# Reading a minibinder interface, one swap at a time

The target is a glycerophosphoryl diester phosphodiesterase from Selenomonadaceae: MSDVKIWAHRGAGGWDKQYAPENTMMAFEKAIEMGADGIELDVQFSKDGEIVICHDETIDRTSNGVGAVRAYTLKELKQFNFCSVHSEFGFVEIPTLREVLDFMQDKDFQLNIELKTSNYDYPGLEEAASKLVKEYGLNDRVIYSSFGYASLKKLRQCDKDAQIAILCSTDFVLQEDIEALQAIAIHPWEQLVTAENVKKWHDWGVKVNTWAVNRPERIRELIAMGIDAFITDCPDRGRKAVEG

The starting design is a minibinder of 65 residues: MLDKSKAQELFYFLIEEGIKVLTKNGKVFPIPDNGKILGELTPEQKEEIKKKVPEQYKKVFEEVF

Computed backbone of the complex, before any changes:
């Protein structure tokens, strides 16, 4: 039996009726119910500096509202309905990182926090996220990821103990990048993953946590290559693929 | 010098747009519907992708593609 971990991509955020709207507390609750070992989510700042959970820089795709997340205060964001994909849920709020950490305290799942700094660099986001996680005593259950080396460098500068992963969509990540950040993992797009690449990354001393994978046959191929975790919209199907 | 963070962000943008291309040994390959890589992107394929690339990524697109 494989020891591979299942991380829920923005929670259990798939399209089918058993899932929930991405990056909501409902999706996180369902992910744990479905047997996920961890949750992946995306953080950015509201106008008033609250750490909110949302993948896009705007609220247009996932809510009944329009505009940049950073243009709204938390209070304003909480008034939008974030269930545009799964409208059957009624009214669903955008979460804060604090709400997610509260949820974690009596559970044992892992949290992958993606720092959403590609389109806007959100001054202070890295430090704020690290400080909040440390306030909860959850450092050893959190890994931070980003495509942006600048964001990962800022995080390492403010938190020497942070668990850091390099997200990648190209084969341009070098062993020197891992070493410079003291990263513990690489998070490659699943199409970059081969048995040869997994062996190479493991020889560099990092875990391989690949994204996003929903087809059971592809999950089984990746497990056979020796990955450490897969990030999936469909944790129930992922659990079945691992166990069955 | 290649801005690797911008390159990662460009390719992530492309993935999100449903444009699946793979880097290998400094070259860029299409991923066909059957998942088999048959050859390097043609100039016509590169031009079609370029039309969808936001301005902020056009410099890195030219450096990689």
């Amino acid at each position: 039996m494989s020891d591979v971990k299942i991380w829920a991509h923005r929670g259990a955020g798939g399209w089918d009726k058993q899932y929930a709207p991405e990056n909501t507390m409902m999706a996180f609750e369902k992910a744990i119910e479905m047997g996920a070992d961890g949750i992946e989510l995306d953080v950015q700042f509201s106008k008033d500096g609250e750490i909110v959970i949302c993948h896009d820089e705007t609220i247009d795709r996932t809510s009944n509202g329009v505009g940049a997340v950073r243009a709204y205060t938390l209070k304003e964001l909480k008034q939008f309905n974030f269930c545009s994909v799964h409208s059957e849920f009624g009214f669903v709020e955008i979460p804060t990182l604090r709400e997610v950490l509260d949820f974690m305290q009596d559970k044992d799942f892992q949290l992958n926090i993606e720092l959403k700094t590609s389109n806007y660099d959100y001054p202070g986001l890295e430090e704020a996220a690290s400080k909040l996680v440390k306030e909860y005593g959850l450092n050893d259950r959190v890994i931070y990821s980003s495509f942006g080396y600048a964001s990962l460098k800022k995080l390492r500068q403010c938190d020497k103990d942070a668990q850091i992963a390099i997200l990648c969509s190209t084969d341009f990540v070098l062993q020197e990048d891992i070493e410079a950040l003291q990263a513990i993992a690489i998070h490659p797009w699943e199409q970059l993953v081969t048995a040869e690449n997994v062996k190479k990354w493991h020889d560099w001393g990092v875990k391989v946590n690949t994204w996003a994978v929903n087809r059971p046959e592809r999950i089984r191929e990746l497990i056979a290559m020796g990955i450490d975790a897969f990030i999936t919209d469909c944790p129930d199907r992922g659990r079945k693929a691992v166990e069955g | 010098m290649l801005d690797k963070s911008k390159a990662q962000e460009l390719f992530y943008f492309l993935i999100e747009e449903g444009i699946k291309v793979l880097t290998k040994n400094g070259k860029v390959f299409p991923i066909p519907d059957n998942g088999k890589i048959l050859g390097e992107l043609t100039p016509e394929q590169k031009e079609e992708i370029k039309k969808k690339v936001p301005e902020q990524y056009k410099k890195v697109f030219e450096e990689v593609f």

The site is built mostly from target loops. The binder's first helix lies along them, with Gln8 against target residues Cys168 to Thr170 and Tyr12 among the rings of target His55, Phe147 and Trp211. Several binder side chains gather around target Phe172, while the binder's strands cover target Trp189, Gln191 and Leu192.

Every structure here, and every gain, loss or tie, is computed rather than measured. Each trial makes one swap in the current lead, meaning the best binder design so far.

## Trial 1: Gln8Met

Set against the starting design, the Gln8Met variant is predicted to bind far more weakly. Binder Gln8 rests against target Phe147, Cys168 and Thr170, and hydrogen-bonds to both backbone and side chain of Ser169 and Thr170. Methionine has a similar length but no amide, so it probably cannot sustain that network. The variant has no reliable modelled placement, and the starting design stays.

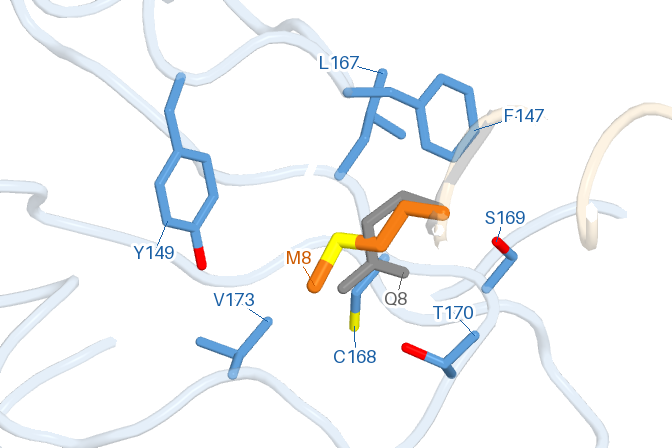
Gln8Met, with the old side chain in gray, the new one in orange and target residues in blue, including Phe147, Cys168, Ser169 and Thr170. The close-ups each come from a single predicted structure, whose polar contacts are dashed; the discussion ignores those that don't recur across predictions.

## Trial 2: Val64Glu

By the model's reckoning, the Val64Glu variant is a much weaker binder than the current lead. Val64, in the binder's third helix, touches target Phe172. Glutamate still reaches the ring, but binder Leu2 loses its contact with it. A charge seems poorly suited to this hydrophobic cluster.

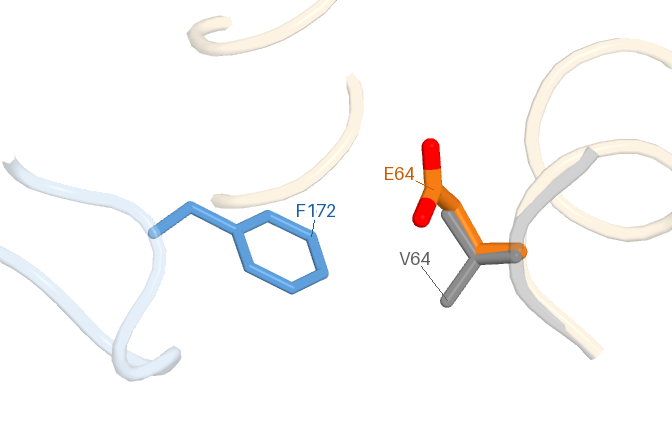
Val64Glu beside target Phe172.

## Trial 3: Ile15Phe

Introduced into the binder, Ile15Phe severely compromises predicted affinity. Ile15 extends from the first helix onto target Trp189, whereas the variant cannot be placed with confidence. Both side chains are hydrophobic, which suggests that the larger, rigid ring does not fit the space.

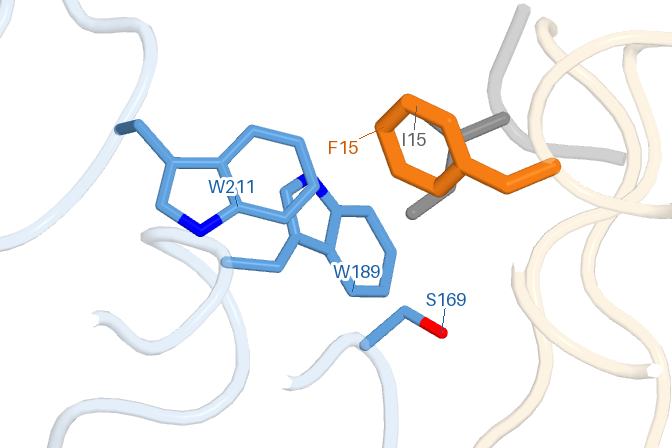
Ile15Phe with target Ser169, Trp189 and Trp211.

## Trial 4: Leu22Ile

For Leu22Ile, the computed verdict is beneficial. Leu22, in the binder's first strand, lies against target Gln191 and Leu192. Isoleucine keeps both and adds Trp189. Elsewhere, binder Lys20 leaves that tryptophan, and binder Ser5 gains a hydrogen bond to the backbone of target Phe147. Isoleucine branches close to the backbone, a shape that suits strands and may fill this patch better. The variant becomes the current lead.

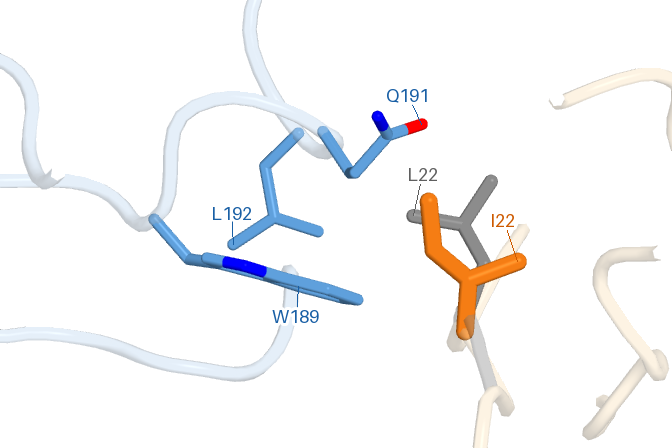
Leu22Ile with target Trp189, Gln191 and Leu192.

## Trial 5: Lys24Arg

The Lys24Arg variant and the current lead are predicted to bind about equally. Either side chain at this first-strand position only grazes target Asp171, so exchanging one positive charge for another plausibly matters little. Binder Ile31 loses contact with target Gln191 at no evident cost. Lysine stays.

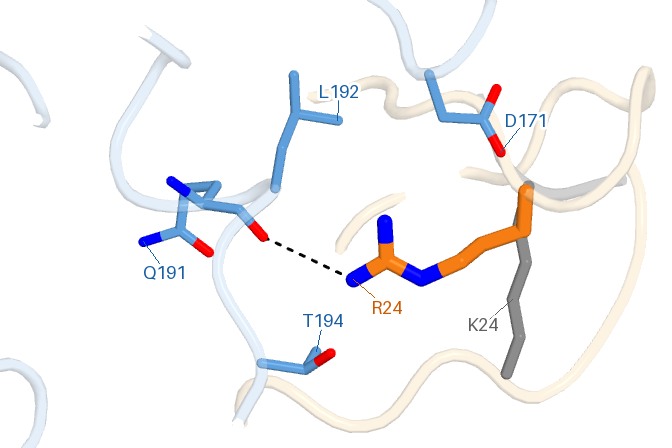
Lys24Arg with target Asp171, Gln191, Leu192 and Thr194.

## Trial 6: Ile22Asp

The model rates the Ile22Asp variant a far weaker binder than the current lead. Binder Ile22 covers target Trp189, Gln191 and Leu192, and with aspartate no dependable complex emerges. Burying a carboxylate means stripping away its water, a cost this largely nonpolar patch probably cannot repay.

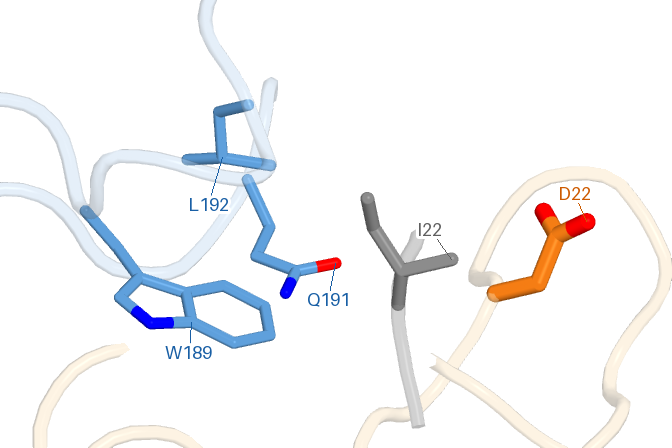
Ile22Asp with target Trp189, Gln191 and Leu192.

## Trial 7: Ala7Asp

With Ala7Asp in the binder, predicted affinity falls sharply. The methyl group of Ala7, on the first helix, sits against target Phe172. The variant's position is too uncertain to read contacts from, but added bulk and charge beside that ring are likely causes, echoing Val64Glu.

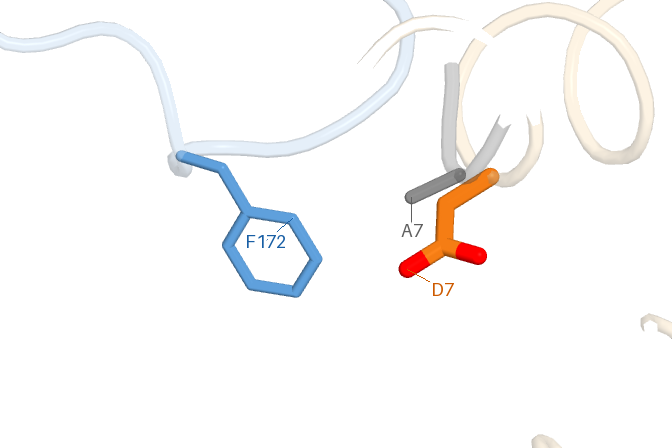
Ala7Asp beside target Phe172.

## Trial 8: Lys4Tyr

The computed verdict on Lys4Tyr is strongly detrimental. In the current lead, Lys4 at the start of the first helix leans on target Tyr149 and Phe172 and forms a salt bridge with Asp177. The variant finds no convincing placement. Tyrosine replaces a flexible, positive chain with a neutral ring, so lost charge pairing, poor fit or both could be responsible.

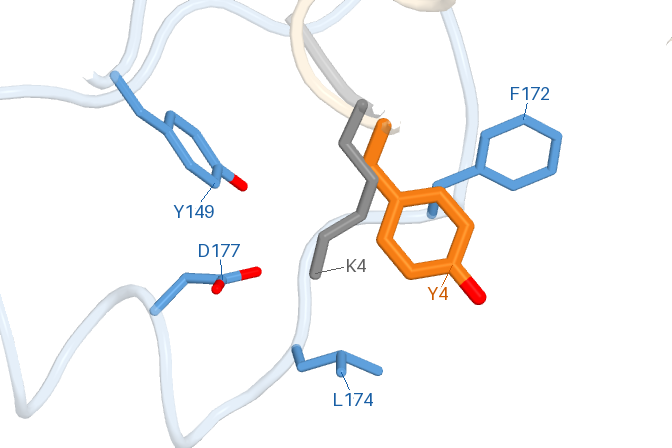
Lys4Tyr with target Tyr149, Phe172, Leu174 and Asp177.

## Trial 9: Val64Ile

Compared with the current lead, the Val64Ile variant is expected to bind much more weakly. Binder Val64 touches target Phe172, but isoleucine makes no stable contact with the target. One extra carbon may disturb how the third helix settles, though the contacts hardly explain so large a loss.

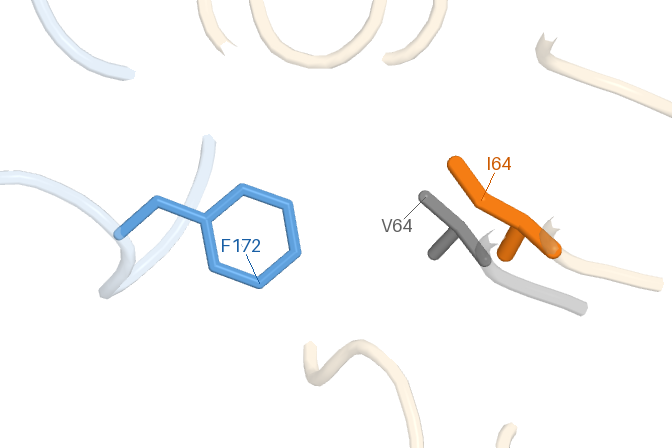
Val64Ile beside target Phe172.

## Trial 10: Gln8Tyr

By the model's estimate, the Gln8Tyr variant is a far weaker binder than the current lead. No trustworthy arrangement replaces the one in which binder Gln8 bonds to target Ser169 and Thr170. Tyrosine can form hydrogen bonds too, but a hydroxyl at the end of a bulky ring is unlikely to reproduce the amide's geometry.

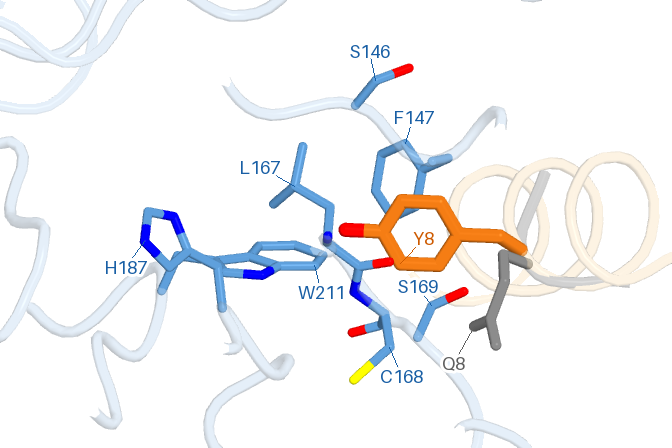
Gln8Tyr, laid onto the earlier design's pose, with target residues including Phe147, Cys168, Ser169 and Trp211.

## Trial 11: Ile31Ser

Placed in the binder, Ile31Ser greatly reduces modelled affinity. Ile31, on the second strand, contacts target Trp189 and Gln191. Serine trades this packing for a hydrogen bond to Gln191, and binder Ser5 loses its bond to the backbone of target Phe147. The hydrophobic bulk may support the interface or the binder's own fold, and a new hydrogen bond does not appear to replace it.

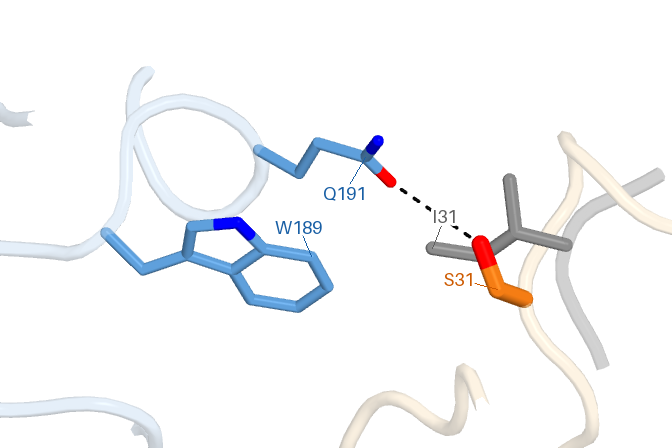
Ile31Ser with target Trp189 and Gln191.

## Trial 12: Pro32Asp

For Pro32Asp, the predicted effect is beneficial. Neither residue at this binder loop position makes a lasting target contact, and neighboring Ile31 loses its contacts with target Trp189 and Gln191, so the contacts do not explain the gain. Removing proline's backbone constraint may let the loop settle differently. The result also suggests that Ile31Ser cost something beyond direct packing on the target. The current lead now carries Leu22Ile and Pro32Asp.

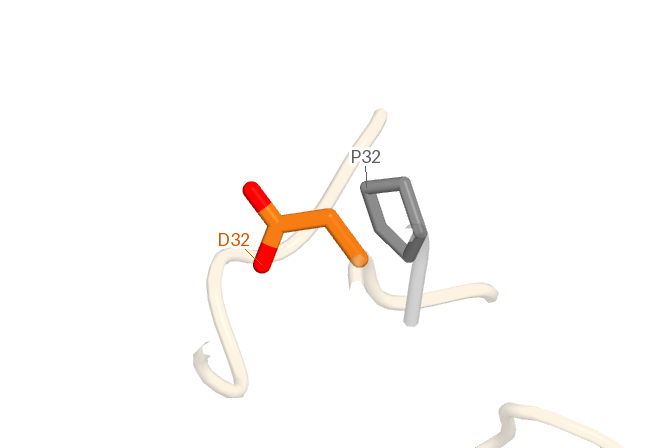
Pro32Asp, with no target residue near enough to be drawn.

## Trial 13: Tyr12Trp

Against the current lead, the Tyr12Trp variant is predicted to bind more weakly. Tryptophan keeps this first-helix position's packing with target His55, Phe147 and Trp211, along with its backbone hydrogen bond to Ser169, but loses the hydrogen bond to His55. The larger ring may sit less comfortably here; a bond that disappears is not necessarily the cause of a loss.

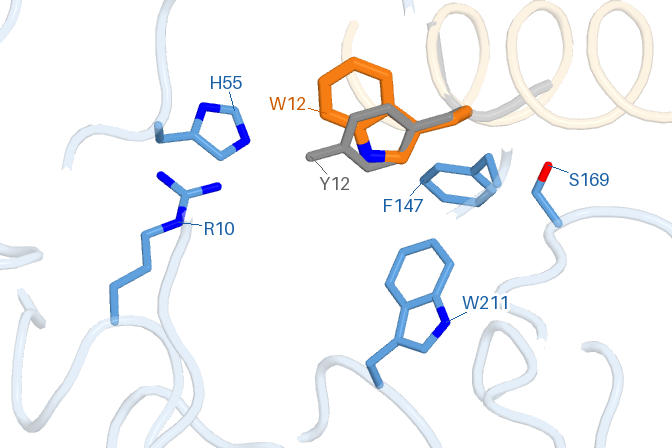
Tyr12Trp with target Arg10, His55, Phe147, Ser169 and Trp211.

## Trial 14: Gly35Thr

The model judges the Gly35Thr variant a weaker binder than the current lead. Gly35, in a binder loop, hydrogen-bonds through its backbone to target Gln191. Threonine both bonds to and touches Gln191, so contacts alone do not account for the drop. The loop may need backbone angles that are easy for glycine and awkward for a branched residue.

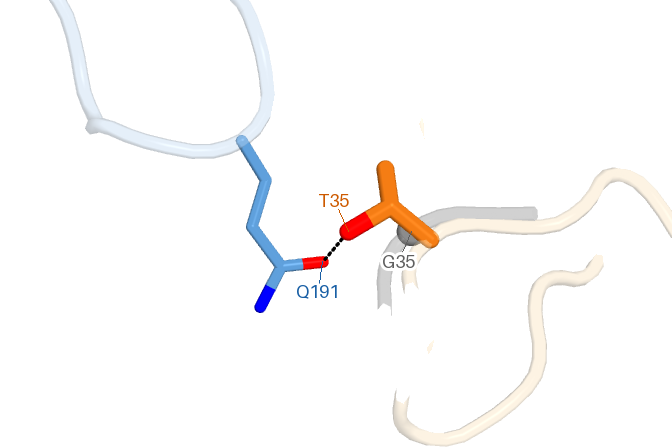
Gly35Thr beside target Gln191.

## Trial 15: Lys4Arg

Introduced into the binder, Lys4Arg roughly conserves predicted affinity. Arginine keeps the salt bridge to target Asp177, adds one to Glu176, and lies against Phe172 and Leu174 instead of Tyr149. Binder Ser5 and Glu9 gain contacts with target Tyr149 and Phe147, respectively. Taken with Lys4Tyr, this suggests that a flexible positive side chain is what matters, with the extra contacts adding little. The current lead keeps lysine.

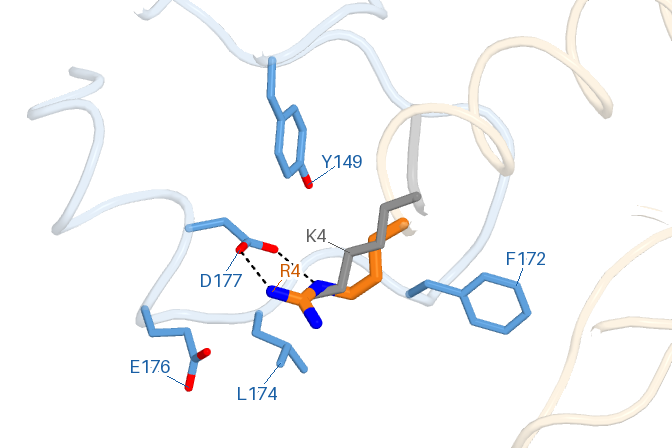
Lys4Arg with target Tyr149, Phe172, Leu174, Glu176 and Asp177.

## Trial 16: Glu9Asp

The computed verdict on Glu9Asp is inconsequential. Either acid at this first-helix position touches and hydrogen-bonds to target Ser118, so the shorter chain apparently reaches well enough. Binder Lys4 also picks up a contact with target Phe172. The swap is not carried forward.

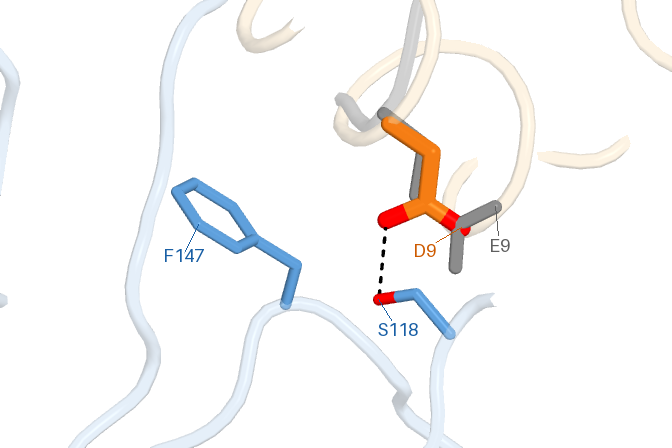
Glu9Asp with target Ser118 and Phe147.

## Trial 17: Gln8Val

Next to the current lead, the Gln8Val variant is predicted to bind far more weakly. Valine retains only the contact with target Phe147 and the bond from its own backbone to Ser169. The losses spread along the helix: binder Lys4 and Ser5 lose interactions with target Tyr149, and binder Glu9 loses its hydrogen bond to target Ser118. Together with the methionine and tyrosine results, this points to the glutamine amide as an anchor for the helix.

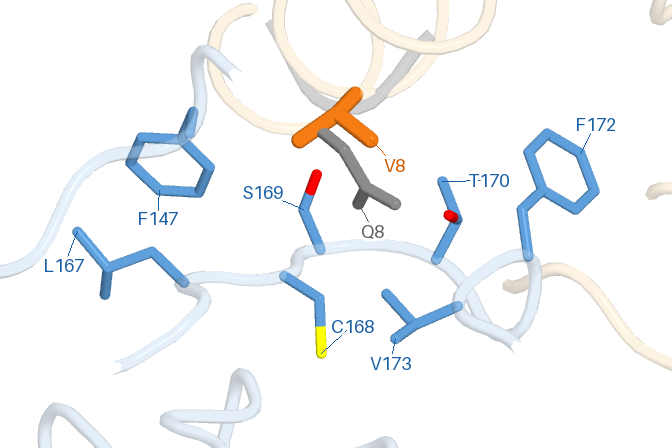
Gln8Val with target residues including Phe147, Cys168, Ser169 and Thr170.

## Trial 18: Tyr12Phe

By the model's reckoning, the Tyr12Phe variant is about as good a binder as the current lead. Phenylalanine gives up both the hydrogen bond and the packing with target His55, while keeping Phe147, Trp211 and the backbone bond to Ser169. The hydroxyl therefore looks dispensable, and tryptophan's penalty more likely comes from size or shape. Tyrosine stays.

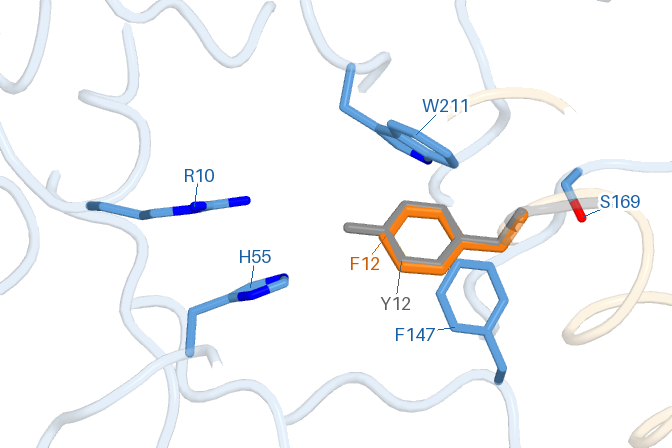
Tyr12Phe with target Arg10, His55, Phe147, Ser169 and Trp211.

## The final design

The best design overall carries Leu22Ile and Pro32Asp and is predicted to bind far better than the start: MLDKSKAQELFYFLIEEGIKVITKNGKVFPIDDNGKILGELTPEQKEEIKKKVPEQYKKVFEEVF

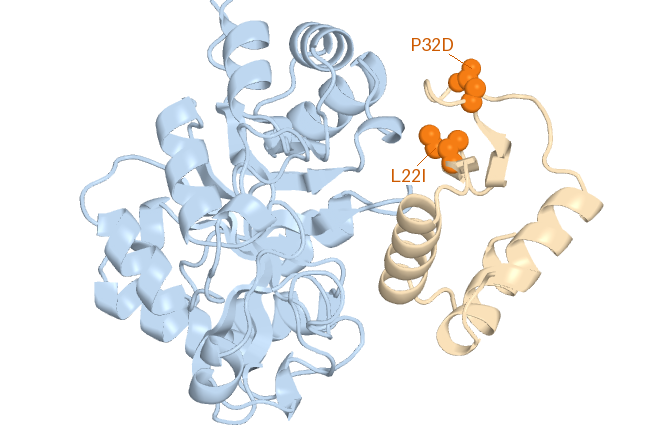
The whole final complex, with the target in pale blue, the binder in pale orange and the side chains that differ from the start as orange spheres.

## What this target wants from a binder

The predictions favor a polar anchor flanked by closely fitted hydrophobic contacts. On the binder's first helix, that means glutamine at position 8 for target Ser169 and Thr170, tyrosine or phenylalanine at 12 for target Phe147 and Trp211, and lysine or arginine at 4 for target Asp177. Either acid serves at 9.

Around target Phe172, they favor small nonpolar side chains, binder Ala7 and Val64. Near target Trp189, they favor isoleucine at binder positions 15, 22 and 31, although the last may act indirectly. In the following loop, aspartate is preferred to proline at 32, and glycine to threonine at 35.

The changes they disfavor are replacing binder Gln8, putting acids against the hydrophobic patches at binder positions 7, 22 or 64, and adding bulk at 12, 15 or 64, even when the new side chain is chemically similar.